# Mutating a nanobody against a DUF6894 protein

The target is a DUF6894 domain-containing protein from an unclassified Bosea.

Target sequence: MPNYKITTESDHGRDDSDERIKFPDAKAAADDAQIALTEMARDRMPNGERARFGVEIEDEKGKRIYRASLDFKAEAGEEVERDAKARKQKKRESS

Starting nanobody, numbered sequentially along the chain: EVQLVESGGGLVQPGGSLRLSCAASGFTSSFATVAWFRQAPGKEREGVSGINSGGSSTYYADSVKGRFTISSDNAKNTVYLQMNSLRPEDTAVYYCARVVGYNRDFSDPEKYRYWGKGTLVTVSS

Co-folded model of the target and the binder:
């Protein structure tokens, strides 16, 4: 089975290792990475602001074959009011 | 529900062997790091051994190198620690720890999100 490398991202930067994991194909690796992404978000839930999580898969040749991310944003009631009145730097809305 | 369950602890004479198991449930991603830690009475918890899910990277503390072997089951979600040539100083509660993703600092307990309840290993005559 081919080996795949995962790279993870968060607001603290990129995390990776030299570890590679065997999967039958690229789809299987990508599906597992999607699950890992959701598990990272569950484990690292923010304290009420926002967070970004990402994963990236490379094949044995080092080619990037898959990338996924989650952007979390939460607002308190008073912050929702400010958003309605003033525009916040929201250039990083959903892509 | 996410759980780690250690087993295989017990009383053994010096020079003996034990095999610890860490069974994980509630995780579906294969991208993880698993490590064994131990804590002797009056001591700080210390890293013993660690393995990434693919099995390609392993870690051993100097005090156990050559005597302990970490491995993972290909069916997934179970990690083993084979402990040979046990010594009285190996007496401790052994904890299994897991984190999704990668962690090259196998021995840093703050990097792990999930912990088992521990299994006691006593090496005494």
């Amino acid at each position: 089975m081919p080996n795949y490398k995962i790279t993870t991202e968060s607001d603290h930067g990129r995390d990776d290792s030299d570890e590679r994991i065997k999967f039958p194909d690229a789809k299987a690796a990508a599906d597992d990475a999607q699950i890992a992404l959701t598990e990272m978000a569950r484990d690292r839930m923010p304290n009420g602001e926002r967070a970004r999580f990402g994963v990236e898969i490379e094949d044995e040749k080092g080619k990037r074959i898959y990338r996924a991310s989650l952007d979390f944003k939460a607002e308190a009631g008073e912050e929702v009011e400010r958003d309605a009145k003033a525009r916040k730097q929201k250039k990083r809305e959903s892509s | 529900e996410v759980q780690l369950v250690e087993s295989g602890g017990g009383l053994v004479q010096p020079g003996g062997s034990l095999r610890l198991s860490c069974a994980a449930s509630g995780f579906t991603s294969s991208f993880a790091t698993v490590a064994w830690f131990r804590q002797a009475p009056g001591k700080e918890r210390e890293g013993v051994s660690g393995i990434n899910s693919g099995g390609s990277s392993t870690y051993y503390a100097d005090s156990v190198k050559g005597r302990f072997t970490i491995s993972s089951d290909n069916a997934k979600n179970t990690v083993y620690l084979q402990m040979n040539s046990l010594r009285p100083e190996d007496t401790a509660v052994y904890y299994c720890a897991r984190v999704v993703g990668y962690n090259r600092d196998f021995s840093d307990p703050e990097k792990y999100r999930y912990w088992g309840k521990g299994t006691l290993v006593t090496v005494s005559s």

All structures and binding outcomes here are computed by a prediction model rather than measured.

## T28K

With T28K in CDR1, predicted binding is about the same as for the starting nanobody, our first template. Lysine gives up threonine's contact with the target's I35 but keeps the hydrogen bond to its E39. That bond comes from the binder's backbone, which may explain the tolerance. T28 stays.

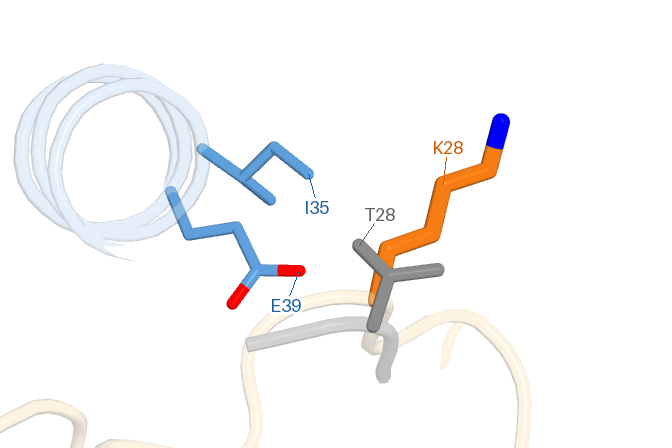
T28K beside the target's I35 and E39, with the old side chain gray, the new one orange and target residues blue. Dashes in these pictures mark polar contacts in a single prediction; the description keeps to bonds found in a majority of the models.

## N103P

N103P in CDR3 leaves the modelled interaction essentially unchanged. Neither asparagine nor proline touches the target consistently. The neighboring binder residue R104 gains a salt bridge with the target's D16, to no clear benefit, and the mutation is dropped.

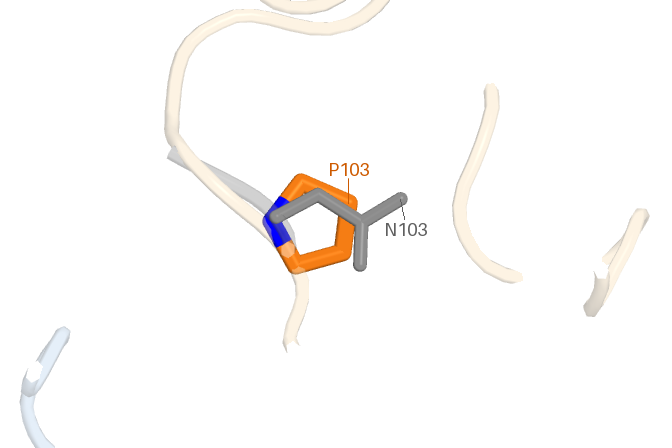
N103P, with no target residue close enough to draw.

## R113H

The predicted effect of R113H, also in CDR3, is neutral. Histidine rests against the target's D43 and R44 just as arginine does, suggesting that this contact does not need a full positive charge. The template is unchanged.

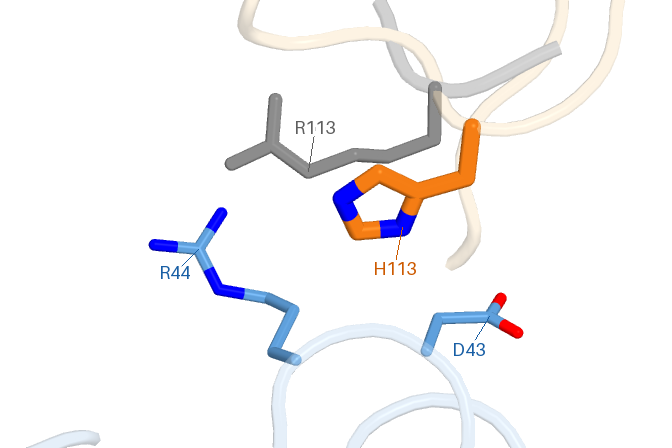
R113H with the target's D43 and R44.

## F31L

F31L in CDR1 is predicted to bind about as well as the template. Phenylalanine sits in a largely hydrophobic patch formed by the target's I6, I21, F23, D32, A33 and A36, while leucine reaches only I6 and A36. Elsewhere, the binder's R104 gains a salt bridge to the target's D18, and its Y102 leaves the target's E19. These shifts may offset one another. F31 is retained.

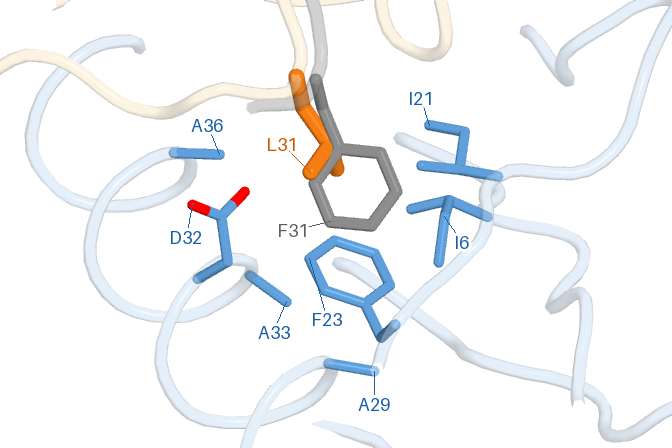
F31L among target residues including I6, I21, F23 and A36.

## T28R

T28R makes no real difference to predicted binding. Arginine preserves both the contact with the target's I35 and the backbone hydrogen bond to its E39. Like lysine, it forms no salt bridge despite the nearby acid, and it is not adopted.

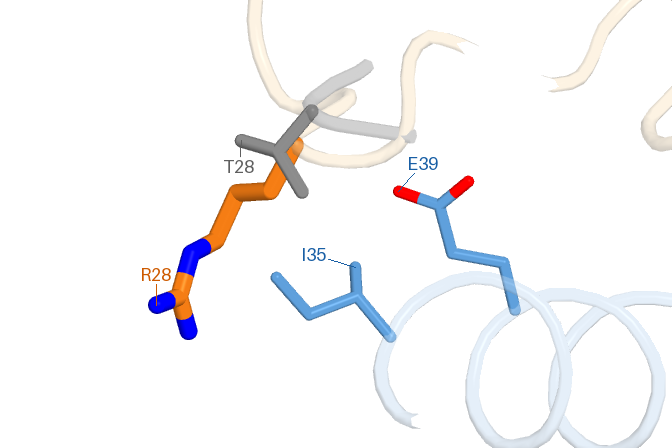
T28R next to the target's I35 and E39.

## G55D

G55D in CDR2 is predicted to diminish binding. Glycine has no lasting target contact, and the mutant cannot be placed reliably, so the cause is uncertain. Aspartate might repel the target's nearby E19, or the loop might need glycine's flexibility. G55 stays.

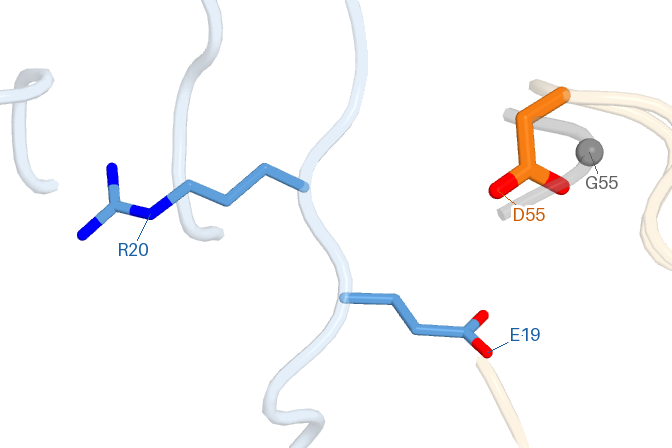
G55D near the target's E19 and R20.

## Y102W

The modelled interaction gets stronger with Y102W in CDR3. Tyrosine lies against the target's I6, S17 and E19, whereas tryptophan touches S17 and I21 and hydrogen-bonds to S17. Reaching the hydrophobic I21 plausibly helps.

Other contacts shift too. The binder's F27 replaces T28 against the target's I35, S57 gains a backbone hydrogen bond to the target's E19, and R113 forms a salt bridge with the target's D43. This design becomes the template.

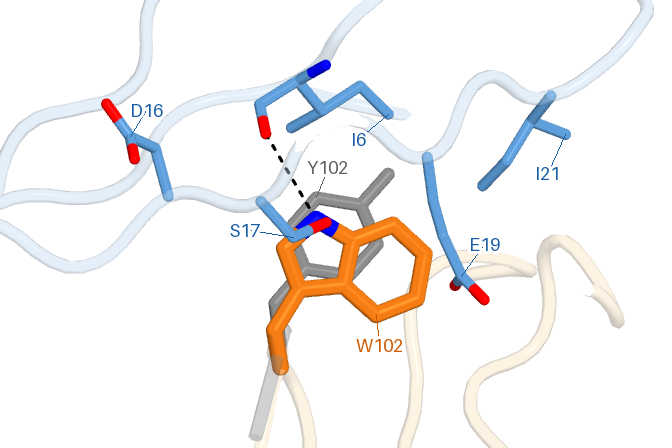
Y102W with the target's I6, D16, S17, E19 and I21.

## N103P with W102

On the new template, N103P is predicted to bind worse. Position 103 still has no persistent contact, but the binder's F27 and S57 lose their newly gained interactions, and F31 trades the target's T8 for F23, D32 and A33. Proline restricts the backbone, which may matter more beside tryptophan than beside tyrosine. N103 is kept.

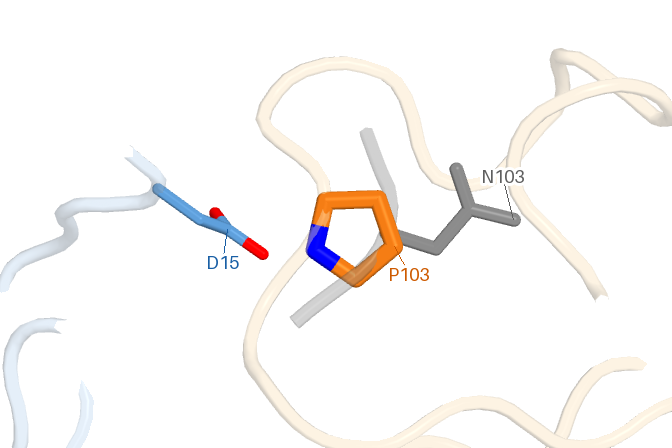
N103P near the target's D15.

## S29D

S29D in CDR1 has a strongly negative predicted effect. Serine fits closely against the target's helix, touching I35 and A36, hydrogen-bonding to D32 and using its own backbone to bond to E39. No reliable binding arrangement emerges for the mutant. A negative charge between D32 and E39 is probably repelled, and S29 remains.

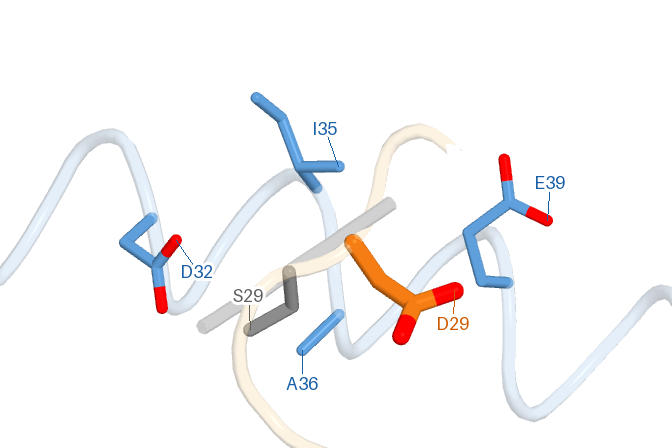
S29D with the target's D32, I35, A36 and E39.

## S57K

With S57K in CDR2, the modelled interaction gets weaker. Serine holds the target's E19 through side-chain and backbone hydrogen bonds. Lysine instead forms a salt bridge with the target's D15, while the binder's S30 picks up the target's I21. The new charge pair apparently cannot replace the hold on E19, so the mutation is discarded.

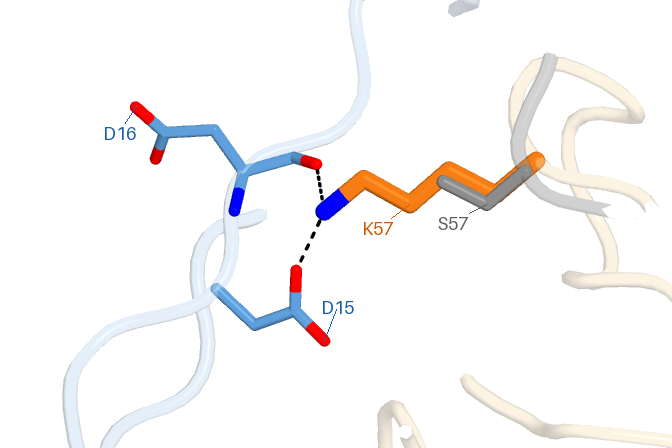
S57K near the target's D15 and D16, with the old binder overlaid on the new pose.

## S56T

Predicted binding holds steady with S56T in CDR2. Threonine also carries a hydroxyl and preserves the hydrogen bond to the target's E19. Its extra methyl group brings no evident advantage, and the template keeps serine.

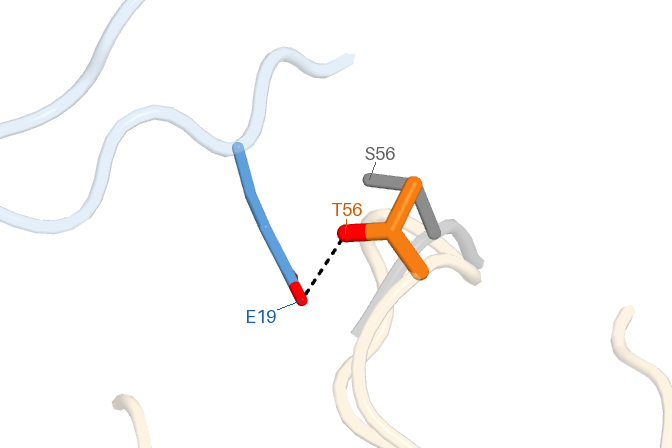
S56T beside the target's E19.

## R113K

R113K neither boosts nor diminishes predicted binding. Lysine still touches the target's D43 but loses arginine's salt bridge, while the binder's W102 gains a backbone hydrogen bond to the target's D15. The salt bridge from position 113 seems dispensable. Lysine is not carried forward.

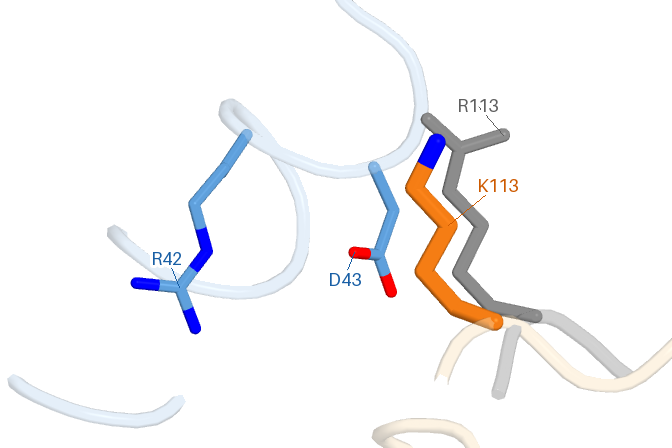
R113K with the target's R42 and D43.

## R113Y/Y114R

Swapping these CDR3 neighbors, R113Y/Y114R, is predicted to boost binding. Before the swap, R113 pairs with the target's D43 and Y114 hydrogen-bonds to its R42. Afterwards, Y113 lies against D43 and R44, and R114 takes over the salt bridge, despite approaching the like-charged R42.

The binder's F31 also exchanges the target's T8 for F23, D32 and I57, and T28 loses a hydrogen bond to the target's E39. This design alone cannot divide the credit between the mutations. Both enter the template.

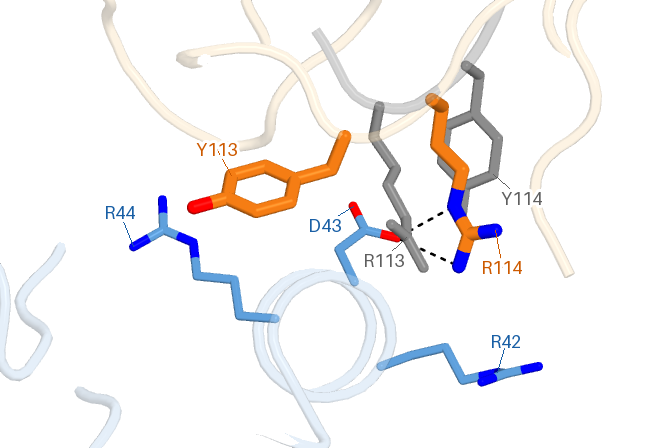
R113Y/Y114R with the target's R42, D43 and R44.

## R114Y

Restoring tyrosine with R114Y gives a design predicted to bind worse. Tyrosine touches and hydrogen-bonds to the target's D43 but cannot form a salt bridge. A new hydrogen bond from the binder's S29 to the backbone of the target's D32 does not make up the difference. With Y113 present, pairing with D43 seems worth the proximity to R42, and R114 stays.

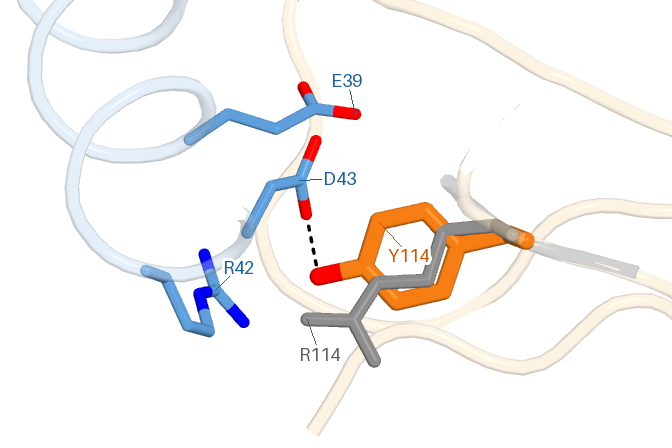
R114Y with the target's E39, R42 and D43.

## Y113H

The predicted effect of Y113H is negative. Histidine keeps the contacts with the target's D43 and R44 and even adds a hydrogen bond to R44, so the contacts do not explain the loss. Tyrosine's larger ring may cover this surface better. Y113 is retained, and both halves of the swap appear to matter in this template.

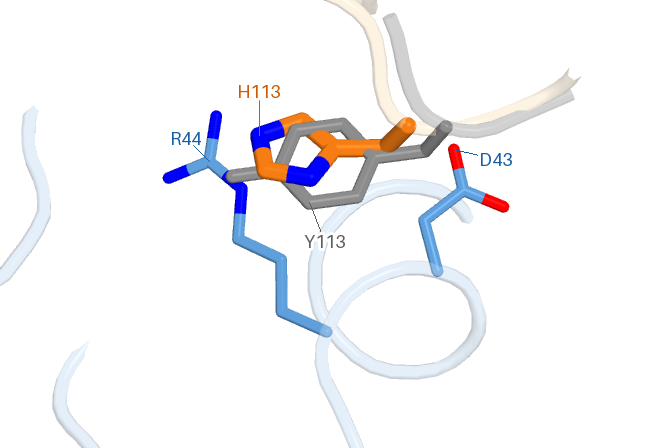
Y113H against the target's D43 and R44.

## F27I/R98S

F27I/R98S, spanning CDR1 and CDR3, weakens the modelled interaction. F27 rests on the target's I35, whereas isoleucine only grazes its E39. Serine at 98 loses arginine's salt bridge to E39, and the binder's F31 slips off the target's I57. Either mutation, or both, could be responsible, and neither is kept.

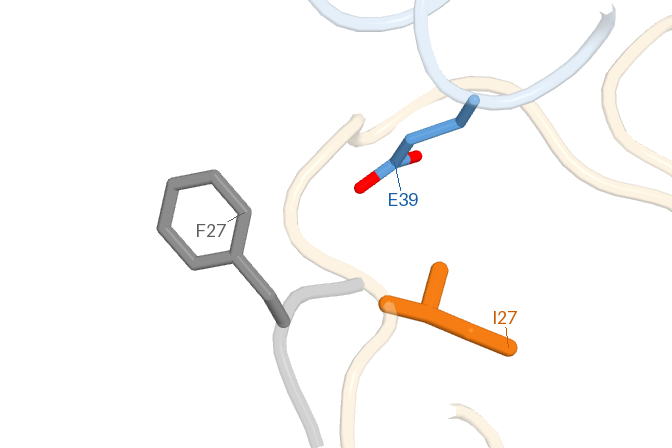
F27I near the target's E39, with the old binder overlaid on the new pose.

## S56D

S56D leaves predicted binding roughly where it was. Aspartate loses serine's hydrogen bonds to the target's E19. The binder's N52 also leaves E19, while R104 gains contact with the target's D16. Position 56 seems more forgiving than its bonds suggest, but the template keeps serine.

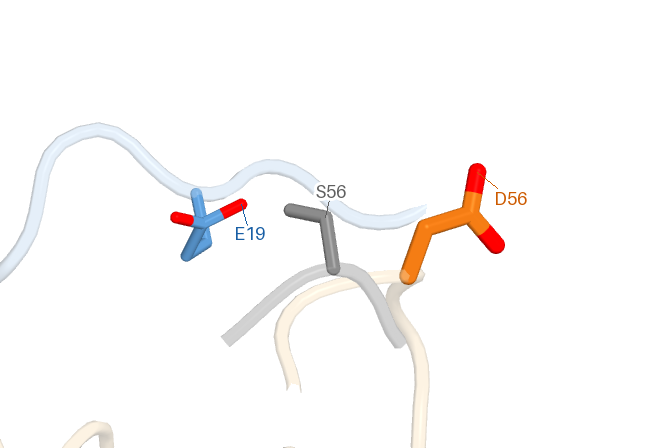
S56D near the target's E19.

## W102L

W102L is predicted to bind better. Tryptophan touches the target's I6, S17 and I21, with a backbone hydrogen bond to its D15. Leucine keeps only I6 and I21, while the binder's K111 gains a salt bridge with D15 and N52 loses contact with the target's E19. Both tryptophan and leucine reach I21, which tyrosine does not, and a compact aliphatic side chain may fit these isoleucines best. Leucine is adopted.

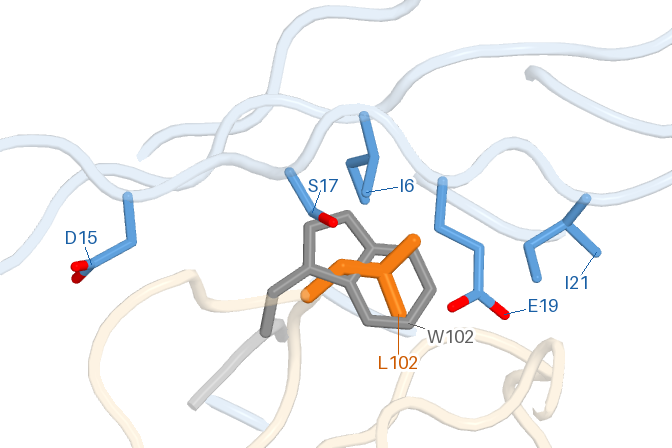
W102L with the target's I6, D15, S17, E19 and I21.

## The resulting nanobody

The best design carries Y102L/R113Y/Y114R relative to the start. It is predicted to bind far better than the starting nanobody, with moderate confidence in the modelled interface.

Final sequence: EVQLVESGGGLVQPGGSLRLSCAASGFTSSFATVAWFRQAPGKEREGVSGINSGGSSTYYADSVKGRFTISSDNAKNTVYLQMNSLRPEDTAVYYCARVVGLNRDFSDPEKYYRWGKGTLVTVSS

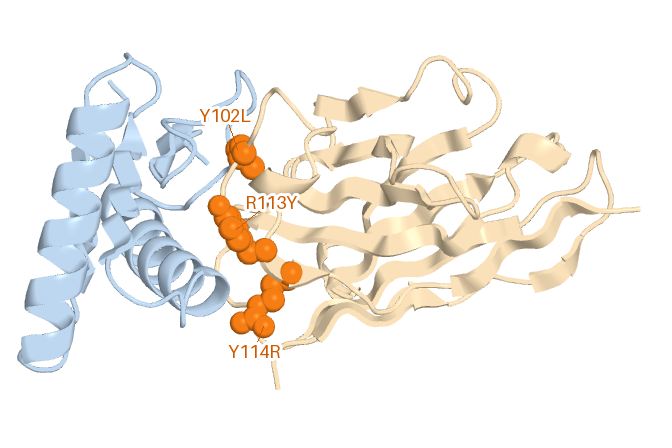
The final complex, with the target pale blue, the binder pale orange and side chains that differ from the start shown as orange spheres.

## What this target wants

The predictions favor hydrophobic side chains against the target's I6 and I21. Leucine does best of those tried at binder position 102, alongside F31, where leucine is also tolerated. The binder's V100 adds contact with the target's A36, E39 and M40.

Around the target's acids, the models favor keeping small, neutral hydrogen-bonding residues. The binder's S29 and S30 meet the target's D32, and the CDR2 stretch from G54 to S57 holds its E19. Near the target's D43 and R44, the preferred pair is tyrosine at 113 and arginine at 114. The binder's R104 and K111 also pair with the target's acidic loop at D15, D16 and D18, although neither was mutated.

The predictions argue most strongly against aspartate at binder position 29. They also disfavor aspartate at 55, lysine at 57, proline at 103 beside W102, and replacing F27 and R98 together with isoleucine and serine. Positions 28 and 56 tolerate the changes tried, but offer no predicted gain.